# Mutating a nanobody against a DNA repair methyltransferase

The target was methylated-DNA--protein-cysteine methyltransferase from Bacteroidota, a protein that repairs DNA by transferring alkyl groups onto one of its own cysteines. The site spanned strands, helices and loops, mixing aromatic side chains with charged ones.

Target sequence: MYVKAYFSAPIGWFEITGSELGVRTVHYCDKPGEPLKDLPADHPVAVCVSQLEEYFSGKRQAFEVKLDWSGLPEFQKRVWEELLKIPYGKTVSYSDIAERVGDPAAVRAVGMANRSNPWAVVVPCHRVIGKGGELRGYFYGLDTKMKLLRHENPVRFAEQGELF

Starting nanobody: QVQLQESGGGLVQAGGSLRLSCAASRSISSFQPMNWYRQPPGMQRELVATIFIPGSTEYADSVKGRFTISRDRARNTVYLQMNSLKPEDTGVYYCNAASPNVETVEIEEYWGQGTQVTVSS

Backbone model:
Amino acid sequence: MYVKAYFSAPIGWFEITGSELGVRTVHYCDKPGEPLKDLPADHPVAVCVSQLEEYFSGKRQAFEVKLDWSGLPEFQKRVWEELLKIPYGKTVSYSDIAERVGDPAAVRAVGMANRSNPWAVVVPCHRVIGKGGELRGYFYGLDTKMKLLRHENPVRFAEQGELF
Amino acid sequence: QVQLQESGGGLVQAGGSLRLSCAASRSISSFQPMNWYRQPPGMQRELVATIFIPGSTEYADSVKGRFTISRDRARNTVYLQMNSLKPEDTGVYYCNAASPNVETVEIEEYWGQGTQVTVSS
Repeated sequence: MYVKAYFSAPIGWFEITGSELGVRTVHYCDKPGEPLKDLPADHPVAVCVSQLEEYFSGKRQAFEVKLDWSGLPEFQKRVWEELLKIPYGKTVSYSDIAERVGDPAAVRAVGMANRSNPWAVVVPCHRVIGKGGELRGYFYGLDTKMKLLRHENPVRFAEQGELF
Repeated sequence: QVQLQESGGGLVQAGGSLRLSCAASRSISSFQPMNWYRQPPGMQRELVATIFIPGSTEYADSVKGRFTISRDRARNTVYLQMNSLKPEDTGVYYCNAASPNVETVEIEEYWGQGTQVTVSS
């Protein structure tokens, strides 16, 4: 049975959905009209909310959240697993990810897998950019992508954000 | 299950303005993102404008500064304000919305039937 929780970050609201099997999705959302559901502190959704609070307050750089991978397509899972290896404040290119998943020609497919990432922030698709430093795309918009990158590395990304 | 209905198209002289509307059959807060596409005569459909849940917008280069996408959550409606229209803006305009599916985590897309915009010289 899926439950939902909400978290208010400086960049907007997040909806976290999951079960005892793990967090199923992390999506940007509108401000919810309902109160947060009371969950045990060790429930995967509650853990995710707590860690997102720590991340945006600058106290956490890596997530230790149980994710529910069940029934997801194999190529996308390989991409998302490689995304999890990208360190906080660092970036890689789309072609770097394509090489890491074993198919250097799959750059476009990597981009599509990034678009369908179920776990915004937690699985860091925002850390994948073009080789020239261009942001390319983000499912929640390039403004949001830049805000995440600037949060993680304000020295490197302050000047790029100012160009848009 | 989800229905998107465009309106507001028509014939307009170059330099004129039109406002397109896209009414959704359920809350637009459940869609991420919402888009306008257009299909010029004899060409493929192309992305024109996008509005994201956080509120930011993105535009095709060909329409920047002339078109504005906006939304009214109370009316479940997304708008495209089109100013300084050119004959090249002629085409069928489609509303599009994306919705992640929690169970499959696939992104489901929904399309309206389109509204014709014709810009005469």

Residues are numbered sequentially along each chain, without an antibody scheme. The site included the target's strand residues R24, H27 and Y28, loop residues D30, F139 and Y140, and helical residues R115 and S116. All structures were computed, and every binding outcome is a prediction from a modelled interface, not a measurement.

## P100H

The CDR3 mutation P100H left predicted binding about the same. Proline had rested against the target's H27 and F139, and histidine kept both contacts while adding a hydrogen bond to H27. That bond may have only repaid the cost of taking a polar group out of water. The starting nanobody remained the current lead.

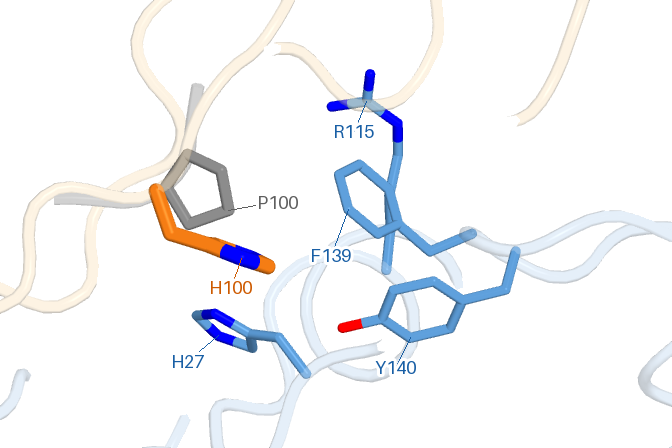
P100H beside target H27, R115, F139 and Y140, with the old side chain gray, the new one orange and the target's residues blue. These views use one predicted model apiece and draw its polar contacts as dashes; the text counts only contacts that most of the models share.

## T104I and I107A

The T104I and I107A mutant was predicted to bind far worse. In CDR3, T104 had only grazed target R24 and L72, whereas I107 had packed against R115, S116 and F139. Trimming isoleucine to alanine plausibly removed useful packing, but the mutant could not be placed reliably, and the two effects could not be separated.

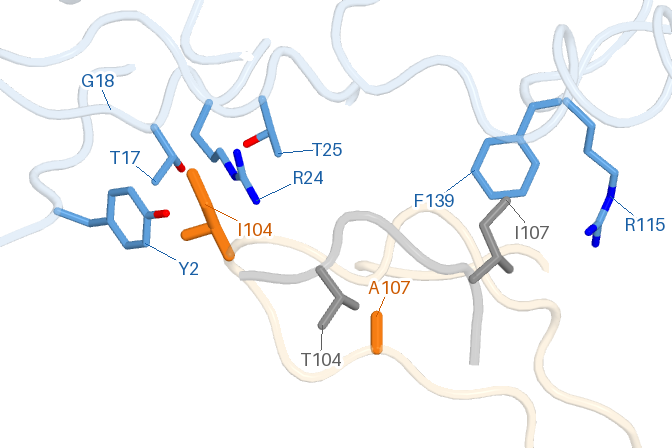
I107A and T104I, laid onto the earlier design's pose, with target residues including R24, R115 and F139.

## S29P and I107P

With S29P and I107P, the modelled interaction got much weaker. S29 in CDR1 had hydrogen-bonded to target D30, and I107 had lain against R115, S116 and F139; neither proline kept a lasting contact. The nanobody shifted, and its E109 lost a salt bridge to target R115. Proline lacks serine's hydroxyl and restricts the backbone, which may have unsettled either loop.

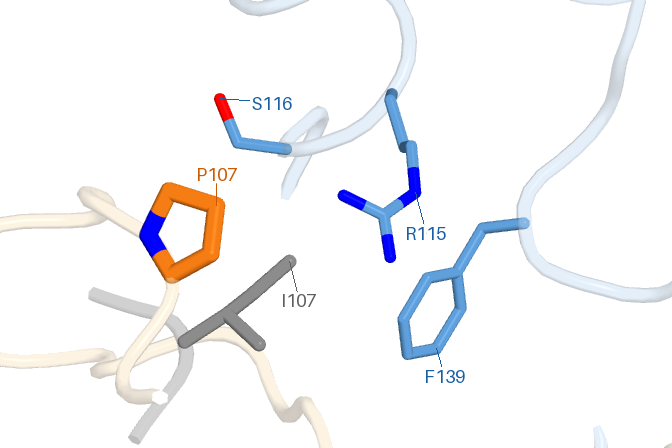
I107P with target R115, S116 and F139.

## F52Y and I107T

Pairing F52Y with I107T had a strongly negative predicted effect. In CDR2, tyrosine still met target F139, Y140 and G141, as phenylalanine had. The smaller, more polar T107 lost isoleucine's contacts, making it the likelier cause, although packing also changed elsewhere.

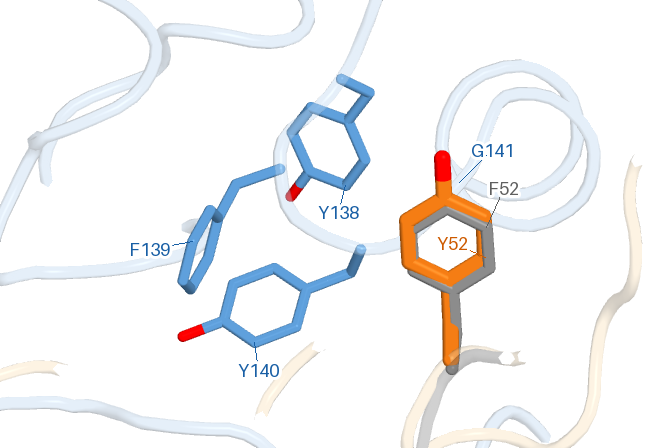
F52Y with target Y138, F139, Y140 and G141.

## P33I and P54S

The mutant carrying P33I and P54S was predicted to bind better. Each new residue kept its predecessor's partner: target F139 for I33 in CDR1, and target Y28 for S54 in CDR2. The nanobody's I53 gained contact with Y28, while its I107 lost contact with R115. Isoleucine may have fitted the F139 ring better, or removing prolines may have let the loops adjust. Both mutations entered the current lead.

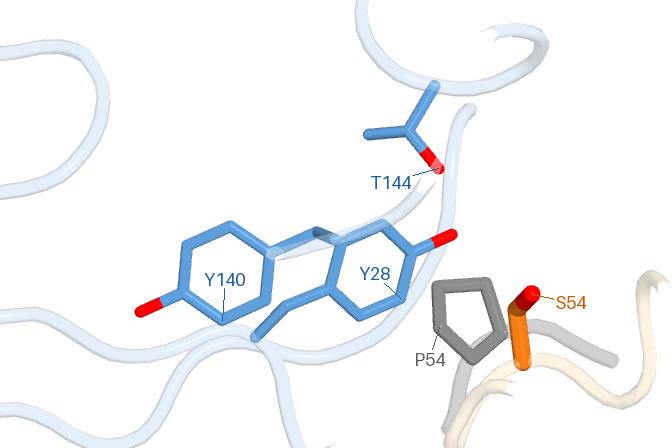
P54S with target Y28, Y140 and T144.

## Q32H, S54P and P100H

Together, Q32H, S54P and P100H strengthened the modelled interaction. In CDR1, H32 gave up glutamine's hydrogen bond to the target's Y28 backbone but added packing against H27, alongside F139 and Y140. The restored P54 reached target Y140 as well as Y28, and H100 added target S116 to its neighbours.

The nanobody's I53 also reached Y140, and its I107 regained R115. Broader coverage of the target's rings could explain the gain, though no single mutation can take the credit. All three were carried forward with I33.

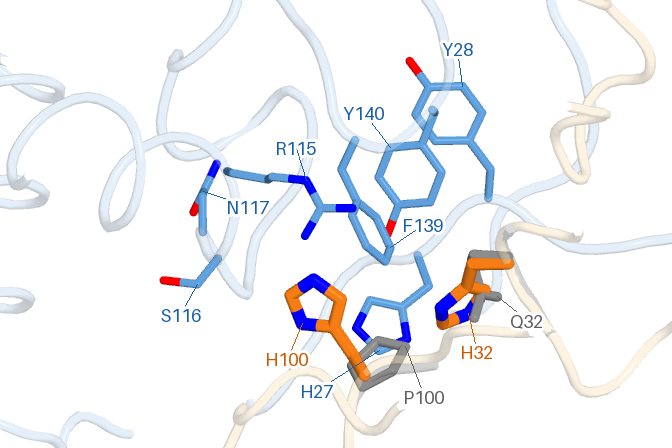
Q32H and P100H among target residues including H27, S116, F139 and Y140.

## S29L, I53R and S99H

Combining S29L, I53R and S99H made predicted binding far worse than the current lead's. Leucine could not keep serine's hydrogen bond to target D30. I53 had spanned target Y28, C29, D30 and Y140, but arginine retained only C29. Position 99 in CDR3 merely brushed target F139 before and after, so the losses at 29 and 53 seemed the more likely explanation.

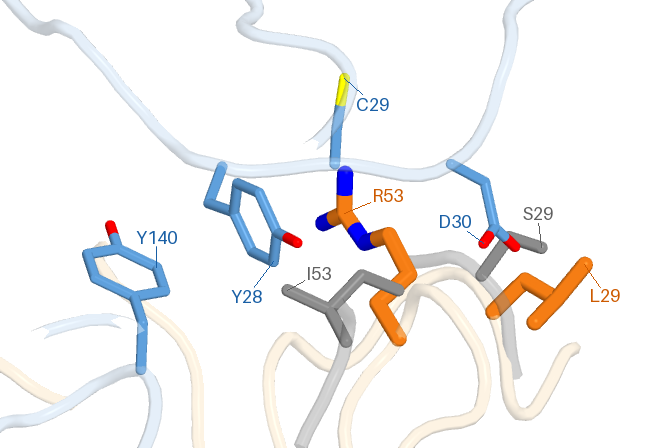
I53R and S29L with target Y28, C29, D30 and Y140.

## H32N and E103D

The predicted effect of H32N with E103D was strongly negative. Asparagine stayed against target F139 and Y140 but lost H27. In CDR3, E103 had hydrogen-bonded through its backbone to target R24; the shorter aspartate made only glancing contacts, and neighbouring V102 lost its own backbone bond to R24. Keeping the charge did not preserve the loop's contacts in this mutant.

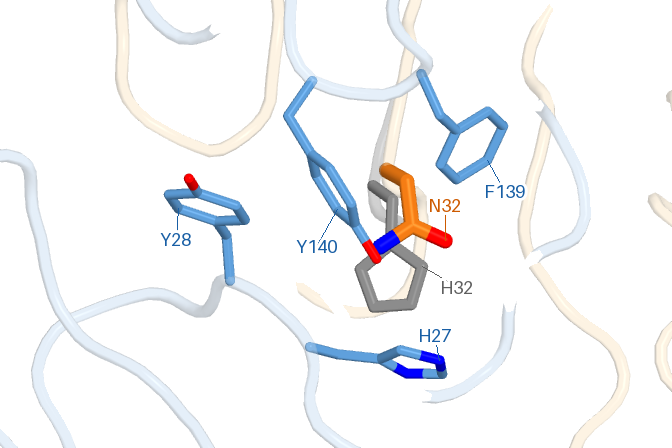
H32N with target H27, Y28, F139 and Y140.

## H32Y, P54W and T104F

H32Y, P54W and T104F together weakened the modelled interaction greatly. H32 and P54 had both sat against target Y140 and nearby rings, where larger side chains might not fit, while T104 in CDR3 had been peripheral in the starting model. No dependable binding arrangement emerged, so crowding remained a guess.

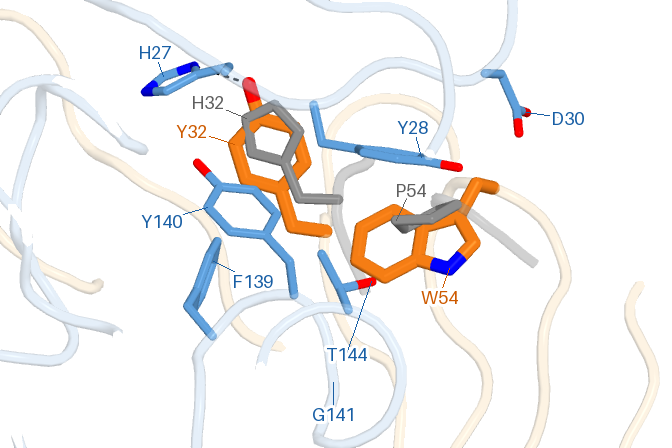
P54W and H32Y with target residues including H27, Y28, F139 and Y140.

## S56I

The single CDR2 mutant S56I was predicted to bind far worse. Both side chains touched target D143, but the nanobody's I53 and P54 lost their packing against Y140. A new salt bridge from nanobody R71 to target D30 did not compensate. A branched, nonpolar group beside an acidic residue may have nudged CDR2 off the Y140 ring.

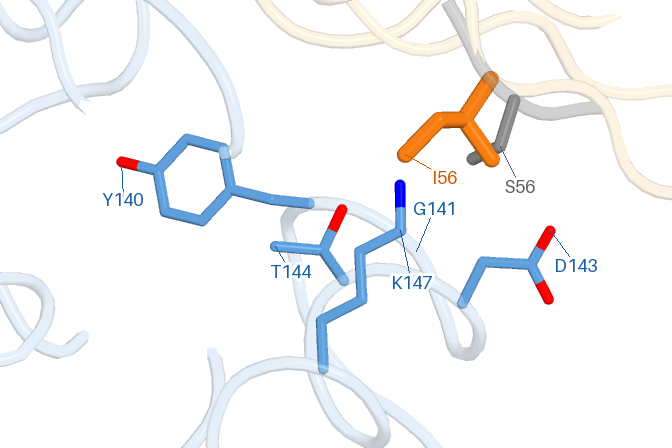
S56I with target Y140, G141, D143, T144 and K147.

## I107K

On its own, I107K had a large negative predicted effect. Isoleucine's contacts with target R115, S116 and F139 disappeared, and lysine found no stable partner, although nanobody R71 gained a salt bridge to target D30. Repulsion from R115 may have contributed. A need for isoleucine's nonpolar bulk would also fit the earlier alanine, proline and threonine mutants.

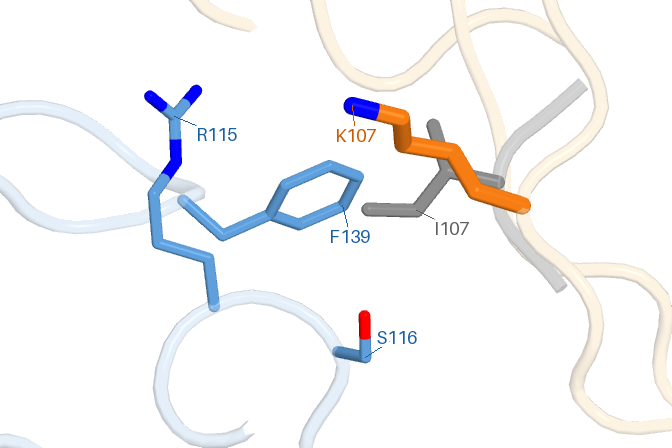
I107K with target R115, S116 and F139.

## I53L, S56D and T104V

The modelled interaction became far weaker with I53L, S56D and T104V. Leucine kept target Y28 and C29 but lost D30 and Y140. D56 gained hydrogen bonds to the target backbone at D143 and T144, yet brought its negative charge close to that of D143. V104 made no persistent contact, and nanobody E58 lost its bond to the target's L142 backbone. Repulsion and lost contacts probably outweighed the new bonds.

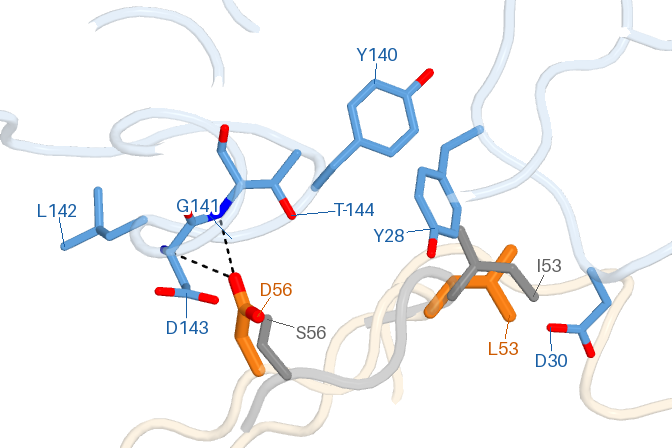
S56D and I53L with target residues including Y28, Y140, D143 and T144.

## F52I, I53R and S56N

The CDR2 mutant with F52I, I53R and S56N was predicted to bind much worse. It removed the ring lying against target F139, Y140 and G141, put a charge where isoleucine had met Y28 and Y140, and enlarged the side chain beside D143. Its placement was too uncertain to show which change mattered.

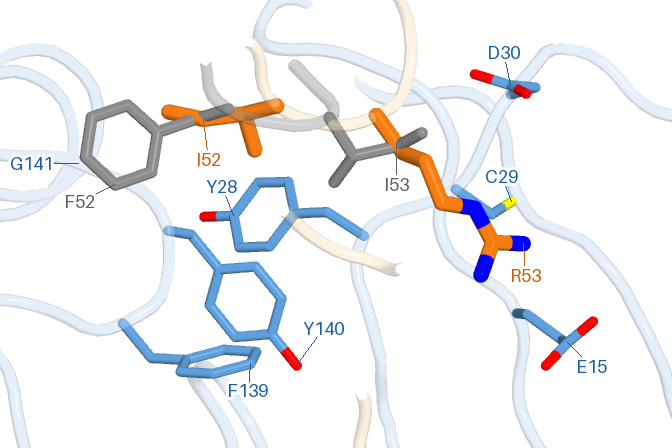
I53R and F52I with target residues including Y28, D30, F139 and Y140.

## A98L

The predicted effect of A98L was positive. Alanine at this CDR3 position had no consistent contact, and leucine only skimmed target R115. The gains appeared elsewhere: nanobody H100 hydrogen-bonded to the target's S116 backbone and packed against P118, while nanobody E103 reached Y2. Leucine may therefore have acted indirectly by shaping CDR3. It joined the current lead.

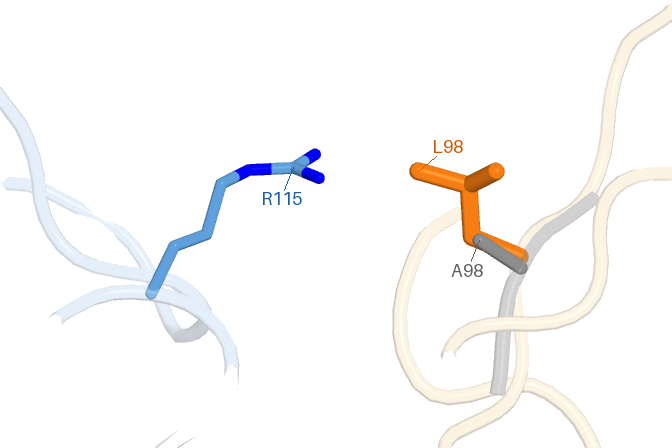
A98L with target R115.

## I33Y and E103D

With I33Y and E103D, predicted binding fell far below that of the current lead. I33 had contacted target F139, while E103 had touched Y2 and bonded through its backbone to R24. A bulky ring or a shortened acid could have disturbed either patch, but there was no trustworthy model of the complex to distinguish them.

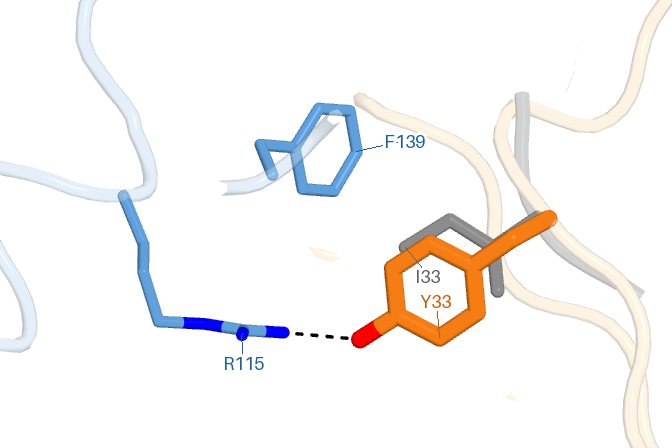
I33Y with target R115 and F139.

## I33F

I33F alone made the modelled interaction much weaker. Isoleucine had rested against target F139, and the phenylalanine mutant could not be positioned with confidence. Since both are nonpolar, shape was the likely issue: proline and isoleucine fitted here, whereas both mutants with an aromatic ring fared poorly.

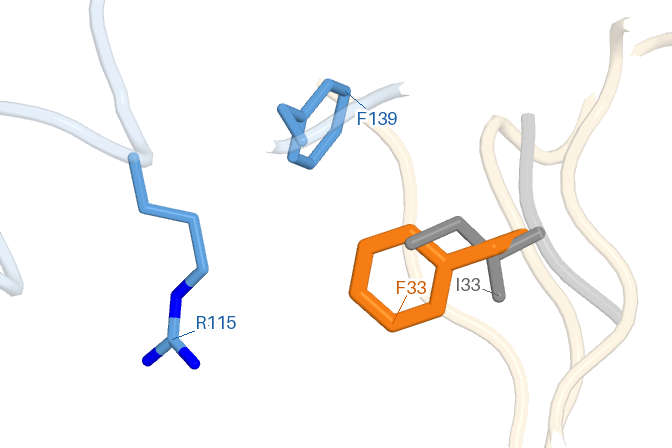
I33F with target R115 and F139.

## The final design

The best design carried Q32H, P33I, A98L and P100H, with position 54 back to its original proline. It was predicted to bind far better than the starting nanobody, and its interface was modelled with confidence.

Final sequence: QVQLQESGGGLVQAGGSLRLSCAASRSISSFHIMNWYRQPPGMQRELVATIFIPGSTEYADSVKGRFTISRDRARNTVYLQMNSLKPEDTGVYYCNALSHNVETVEIEEYWGQGTQVTVSS

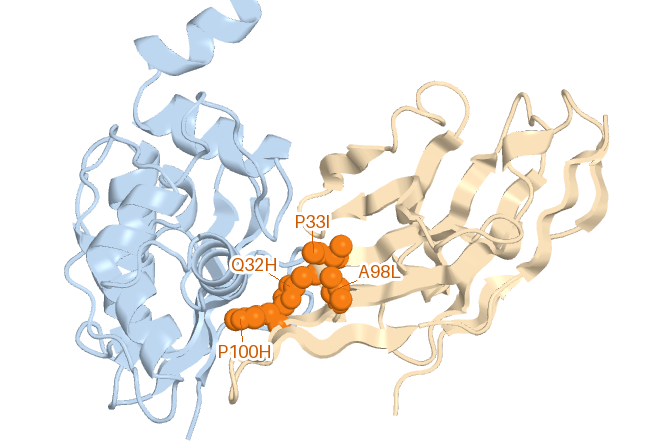
The whole final complex, with the target pale blue, the nanobody pale orange and the side chains that differ from the start as orange spheres.

## What this target wants from a binder

The predictions favored close packing around the target's F139 and Y140 and the nearby H27 and Y28. The nanobody supplied it with histidines at 32 and 100, an aromatic ring at 52, a compact residue at 54, and isoleucines at 33, 53 and 107. Leucine at 98 appeared to support CDR3 indirectly. Single mutations backed the choices at 33, 56, 98 and 107; H100 alone made no clear difference, and the other preferences rested on combined mutations or contacts.

Around that core, the models favored polar partners: nanobody S29 and R73 for target D30, E58 for the L142 backbone, a small serine at 56 beside D143, and E103 with its backbone bonded to R24. The nonpolar V102 covered target Y2, T17 and T25, and V105 covered L72 and P118.

The predictions argued against aromatic rings at 33, isoleucine at 56, and smaller or charged residues at 107. More tentatively, they disfavored arginine at 53, an acid next to target D143, and shortening E103. Extra hydrogen bonds or salt bridges did not rescue predicted binding in mutants that lost packing on the target's aromatic patch.